The binder covered a stretch of β-strands and adjoining loops on an autotransporter outer membrane beta-barrel domain-containing protein from Gammaproteobacteria. Small glycines and alanines lay among tyrosines on this surface, with charged side chains along one flank.

Target sequence: MGKSSSRSAQYFFTGNYIADNDNNNIDAIGIGGRIYARGGDDHITLGSIAAKVYTGEGDDTVVGGAAYLEIEDTLGDLSIKGGAGYAEINKSESGHVSFSGAAGGISVAHSGDRGNLGFTGVAAYNSLNRKGLKGDINFKGAGGYNKLWHETDRGNLYFTGAGASNKIDRTWLTISVQKI

The starting design was a 64-residue minibinder with two helices: MSRLERLLDIAVKFLQLPVEYVEFFAKQAKKLEDDDYDEEELQEEADEFNDKFRDKFKKLMDQL

Co-folded model of the target and the binder:
Amino acid sequence: MGKSSSRSAQYFFTGNYIADNDNNNIDAIGIGGRIYARGGDDHITLGSIAAKVYTGEGDDTVVGGAAYLEIEDTLGDLSIKGGAGYAEINKSESGHVSFSGAAGGISVAHSGDRGNLGFTGVAAYNSLNRKGLKGDINFKGAGGYNKLWHETDRGNLYFTGAGASNKIDRTWLTISVQKI
Amino acid sequence: MSRLERLLDIAVKFLQLPVEYVEFFAKQAKKLEDDDYDEEELQEEADEFNDKFRDKFKKLMDQL
């Protein structure tokens, strides 16, 4: 169990890896498994076939690739750069989410109270869902099929991209609007 | 089956799934070359495929 404020590790990645609450620098190469980064500002480099990453609190960065990538994030900013066969990102608390890269399919869901959802990239199928109090969707990309759902009290949806089919919905929280 | 054999079987399946995913969308791209394609129908097909395939990835991840 490490105690440094910053830690580097590289190993053949299979099974579970549990980091500490310090800032970690993790290199995970192998078949795959689960990474629990916990607290701190963590940097995770992937070269695996399948990975599920629980980034935890703090400002976290995930780079690299997998055939299947799943990320669960809570509080703080999340930055993802790279590629996947399929990527799913779920953010449940405040902070910005930024995805940059390419995939076969991408699903990003941000349900935190505050923070933007940014996407710069290309995929055959893109699904972005922003639901909360305040935050923008900024989509700069291309896809065969794009599905954007933006349900916040405040924030804008910016779509600068291309797609063969685009389903874009901007809705407002009715209860919040009526009570003000 | 040994742990290594099980992990390699799972790994092969994870590598095969993205190929199947992209192959579906390559077939869908051919439909877009038709001058009067039905965009709403193609979108519904893509949404349904994506939902089912996403579940396949998640179930496979549970085995890992």

All structures and binding effects here were computed rather than measured, and may be mistaken. Each trial edited the best binder so far, called the parent, and was compared with it.

Trial 1 combined A11V, L15F and F25L in the first helix. A11 had grazed target I31 and I49, L15 had rested on I49, and F25 had lain against target A124, Y125 and Y145. Predicted affinity sank below the parent's. V11 and F15 both met target I49, and L25 kept the phenylalanine's partners, so the contacts did not explain the decline. Leucine may have fitted the tyrosines less well than a flat ring.

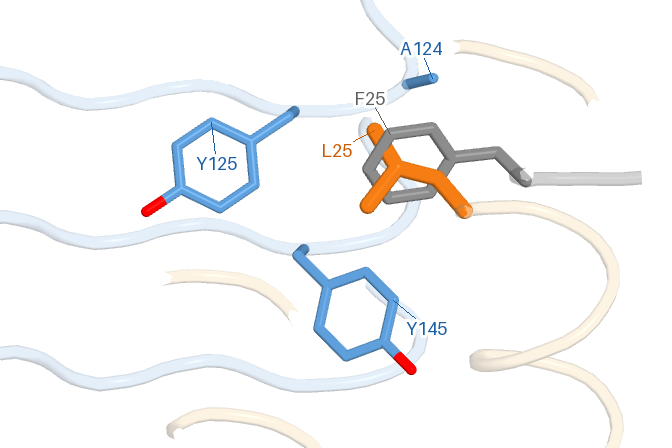
F25L beside target A124, Y125 and Y145, with the old side chain gray, the new one orange and target residues blue, as in the other close-ups. In every panel, a dashed line is a polar contact in that particular model; some don't hold up in repeat predictions, and the text doesn't count them.

Trial 2 paired F25S with Q43I. F25 had covered the same tyrosine patch, while Q43, in the second helix, had hydrogen-bonded to target S165 and touched K167. The predicted effect on affinity was severely detrimental. No reliable bound arrangement emerged, leaving no new contacts to inspect. Removing an aromatic face and a hydrogen-bonding amide together plausibly undermined this end of the interface.

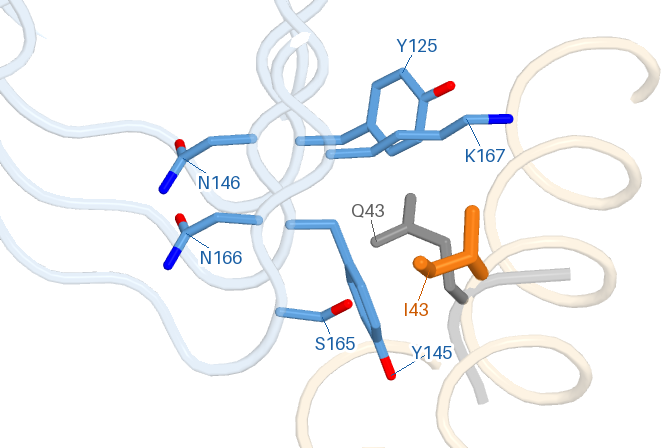
Q43I among target Y145, S165 and K167.

Trial 3 made F14W, F25I and E39L. F14 had sat against target I49, A50 and Y68, F25 against the tyrosine patch, and E39 against target S165. In the prediction, this variant bound far less tightly than the parent, and it could not be placed with confidence. Tryptophan might have crowded its site, or branched isoleucine suited the tyrosines poorly, but the three edits could not be separated.

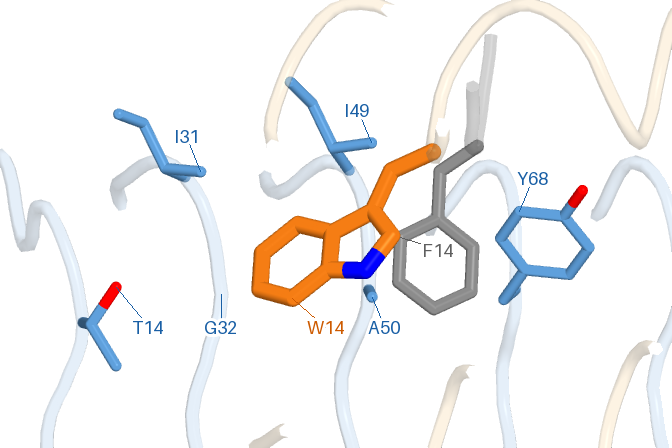
F14W near target I49, A50 and Y68.

Trial 4 tested Q43N alone, shortening the side chain that had touched target S165 and K167. Predicted binding improved, and the variant became the parent. N43 lay against target Y145 and K167 and hydrogen-bonded to K147. Nearby, binder Q28 and E39 gained hydrogen bonds to target Y145 and S165, and binder E40 formed a salt bridge with K167. The shorter amide probably kept its polar bonding while letting its neighbours settle closer.

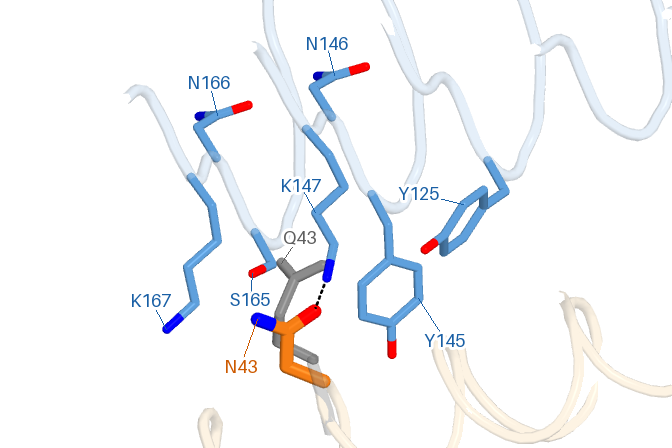
Q43N with target Y145, K147, S165 and K167.

Trial 5 introduced A46Q where a small methyl group had nestled against target Y125 and Y145. Modelled affinity fell far below the parent's, and no dependable complex was found. This edit alone was responsible, perhaps because it pushed a polar amide between aromatic rings without suitable hydrogen-bond partners.

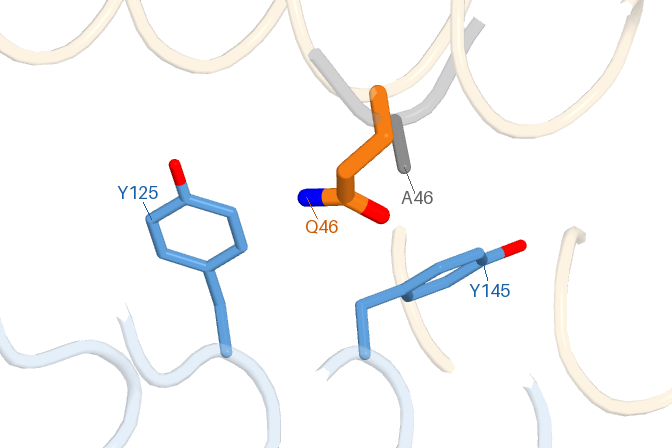
A46Q beside target Y125 and Y145.

Trial 6 joined L15T to F25A, replacing side chains that had touched target I49 and the tyrosine patch, respectively. The expected effect on affinity was detrimental. T15 still reached target I49, but A25 merely brushed A124 and left both tyrosines. Lost aromatic packing was the likelier cause, although position 25 had never been edited alone.

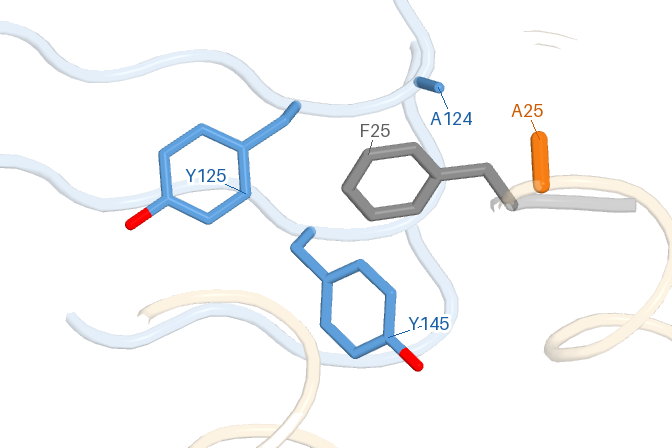
F25A with target A124, Y125 and Y145.

Trial 7 brought together P18E, F49T and M61F. P18 had touched target A67 and G85, and binder F49 had no consistent partner. M61 had lain across target G33, R34, A51, K52 and Y68, with a backbone hydrogen bond to R34. The variant was predicted to bind more tightly, and all three edits were carried forward.

E18 kept the proline's contacts, and T49 stayed clear of the target. F61 lost the hydrogen bond but added target A50 to the methionine's partners. A broad ring may have covered these small residues better, while removing proline may have steadied the first helix. Neither explanation was tested separately.

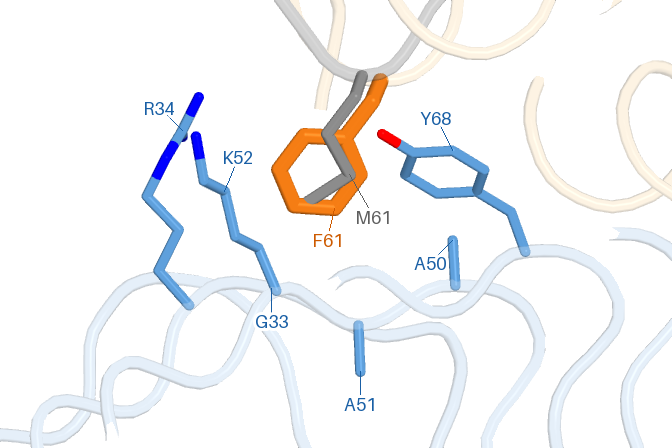
M61F over target G33, R34, A50, A51, K52 and Y68.

Trial 8 combined A11V and F14H. A11 had touched target I31 and I49, and F14 had bridged target I49, A50 and Y68. Computed binding weakened relative to the parent. V11 kept both isoleucines, whereas H14 lost target Y68. The smaller, more polar ring probably suited this greasy site less well, though valine could have shared the blame.

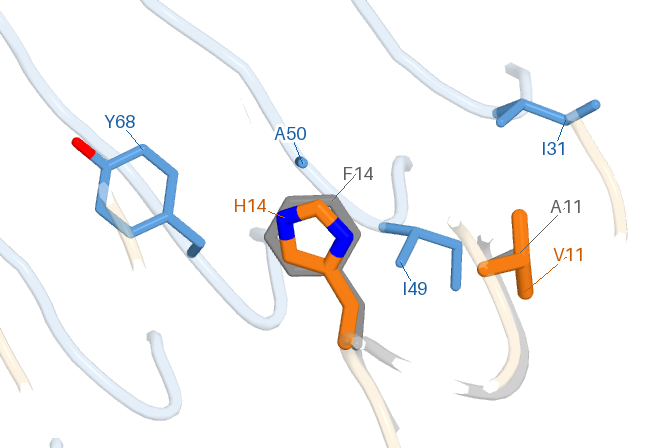
F14H and A11V near target I31, I49, A50 and Y68.

Trial 9 made A46R and F61N. A46 had met target Y125 and Y145, while F61 had spread over the patch around target A50 and R34. Predicted affinity dropped below the parent's. R46 still lay against both tyrosines, possibly using its long hydrocarbon stem, but N61 retained only target Y68. That shrunken footprint offered the clearest explanation, although the cost of arginine remained unknown.

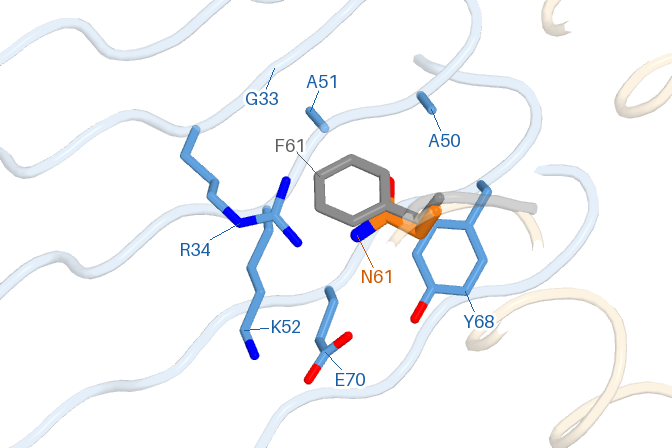
F61N with target R34, A50, K52 and Y68.

Trial 10 placed tyrosines at two sites, through L32Y and L42Y. Binder L32 had touched target Y145, A164 and S165, while L42 had only skimmed Y145. No appreciable effect on affinity was expected, and the parent was retained. Y42 covered target G144, Y145, A164 and S165 and hydrogen-bonded to the G144 backbone. However, Y32 kept only A164, and binder F25 and Q28 lost target Y145. The gains and losses may have cancelled.

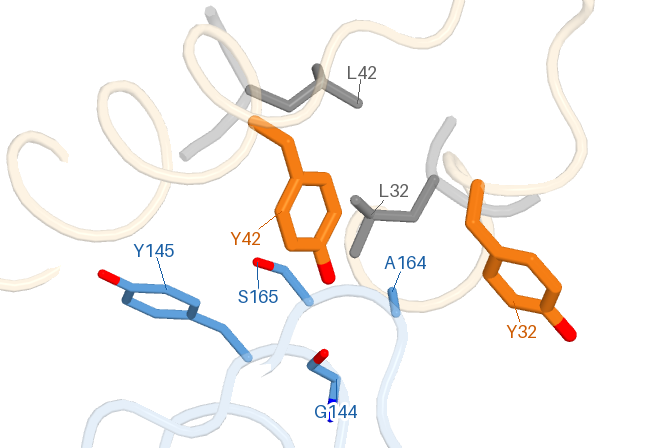
L42Y and L32Y beside target G144, Y145, A164 and S165.

Trial 11 tried D51E, at a second-helix position with no lasting target contact. The variant was modelled to bind about as tightly as the parent and was not kept. E51 found no partner either, so lengthening the acid probably changed little that the target encountered.

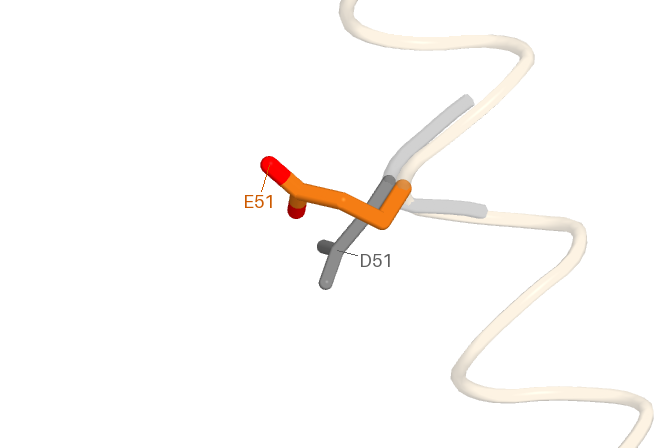
D51E, with no target residue close enough to be drawn.

Trial 12 paired F14S with N43L. F14 had packed against target I49, A50 and Y68. In this parent, N43 had hydrogen-bonded to target K147 and S165 and touched Y145 and K167. Predicted binding weakened sharply. S14 barely reached target I49 and A67, while L43 touched Y145 and both lysines without hydrogen bonds. Binder A46 also lost target Y125. The pair seemed mismatched at both sites, with a small polar group on a hydrophobic patch and a hydrocarbon among polar partners.

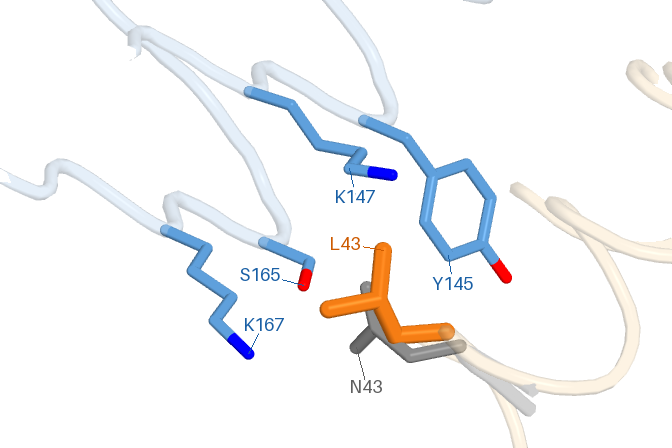
N43L among target Y145, K147, S165 and K167.

Trial 13 used A11G to remove the methyl group that had touched target I31 and I49. Predicted affinity stayed roughly level, and the parent stood. G11 hardly met either isoleucine, and a distant salt bridge between binder D62 and target R34 disappeared. Those contacts apparently contributed little.

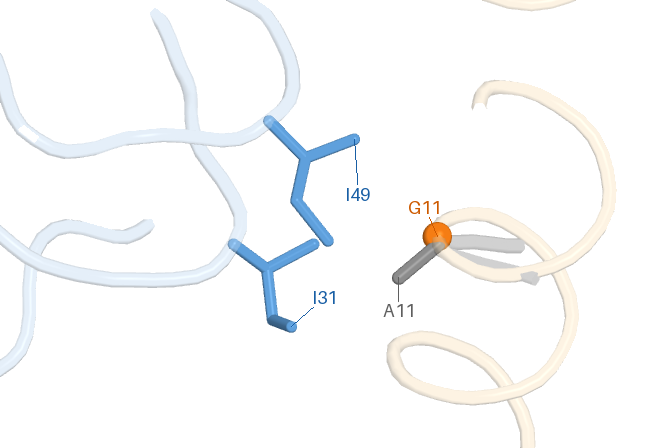
A11G beside target I31 and I49.

Trial 14 combined L42Y and A46M. L42 had lightly touched target Y145, and A46 had sat against Y125 and Y145. The computed effect on affinity was beneficial, and both edits entered the parent. Y42 rested on target A164 and S165, and M46 lay against both tyrosines. Binder D47 gained a hydrogen bond to target Y145, while binder F25 and Q28 lost that residue.

Flexible, nonpolar methionine probably fitted the rings better than glutamine had, suggesting that size alone had not been the trouble at position 46. Still, it could not take sole credit, since the earlier L42Y variant had also carried L32Y, which might have masked a benefit.

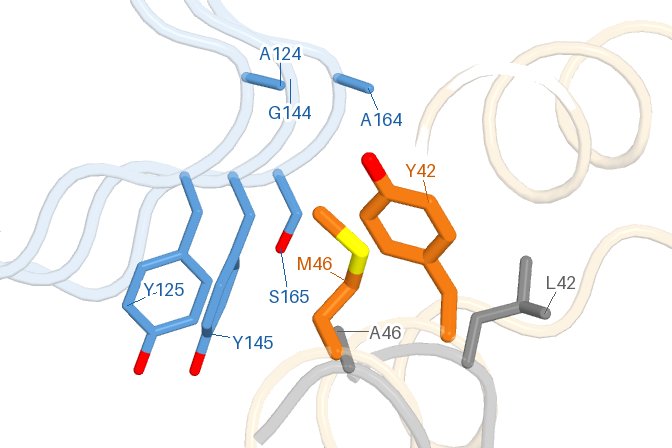
A46M and L42Y with target Y125, Y145, A164 and S165.

Trial 15 made V22Y and K30E, at first-helix positions that had lacked stable target contacts. The variant was predicted to bind about as well as the parent, and neither edit was kept. Y22 touched target G104 and hydrogen-bonded to the backbones of A84 and G104, while E30 remained unengaged. The new bonds may only have repaid the cost of displacing water.

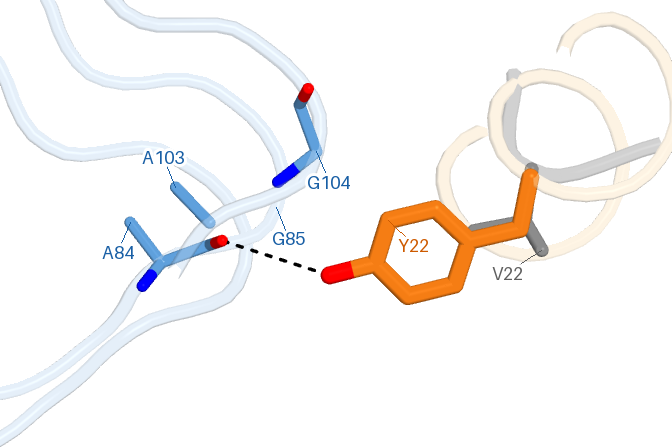
V22Y near target A84, G85, A103 and G104.

The best design came from trial 14 and carried P18E, L42Y, Q43N, A46M, F49T and M61F. Its interface was confidently modelled, and its predicted binding was far better than that of the starting design.

Final sequence: MSRLERLLDIAVKFLQLEVEYVEFFAKQAKKLEDDDYDEEEYNEEMDETNDKFRDKFKKLFDQL

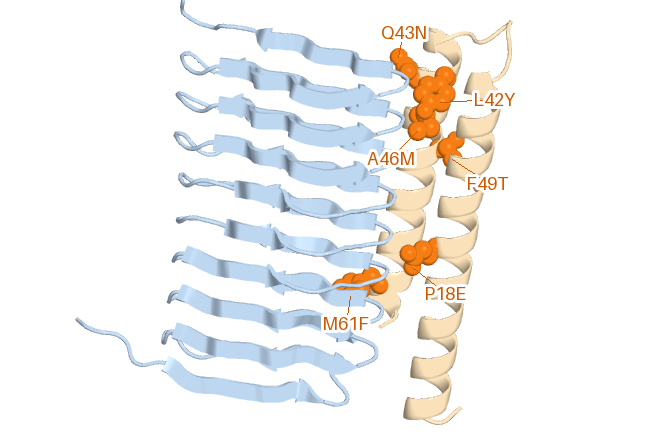
The whole final complex, with the target pale blue, the binder pale orange and side chains that differ from the start as orange spheres.

Overall, the predictions favored phenylalanine at three binder positions: 14 against target I49, A50 and Y68, 25 against target A124 and Y125, and 61 over the patch spanning target G33, R34 and A50 to K52. Around target Y125, Y145 and S165, they favored a short amide at binder position 43, the only improvement isolated by a single edit, and nonpolar methionine at 46 together with tyrosine at 42. Binder Y21 and F57 on target Y86, and the salt bridges from binder D47, R54 and K58 to target K147, E88 and E70, completed the interface but were never edited.

The designs predicted to bind best avoided glutamine at 46, hydrophobic side chains at 43, asparagine at 61 and replacements for F14 or F25, though all but the first of these cautions came from combined edits. Changes at the margins, including glycine at 11, glutamate at 51 and tyrosine at 22, offered little expected gain.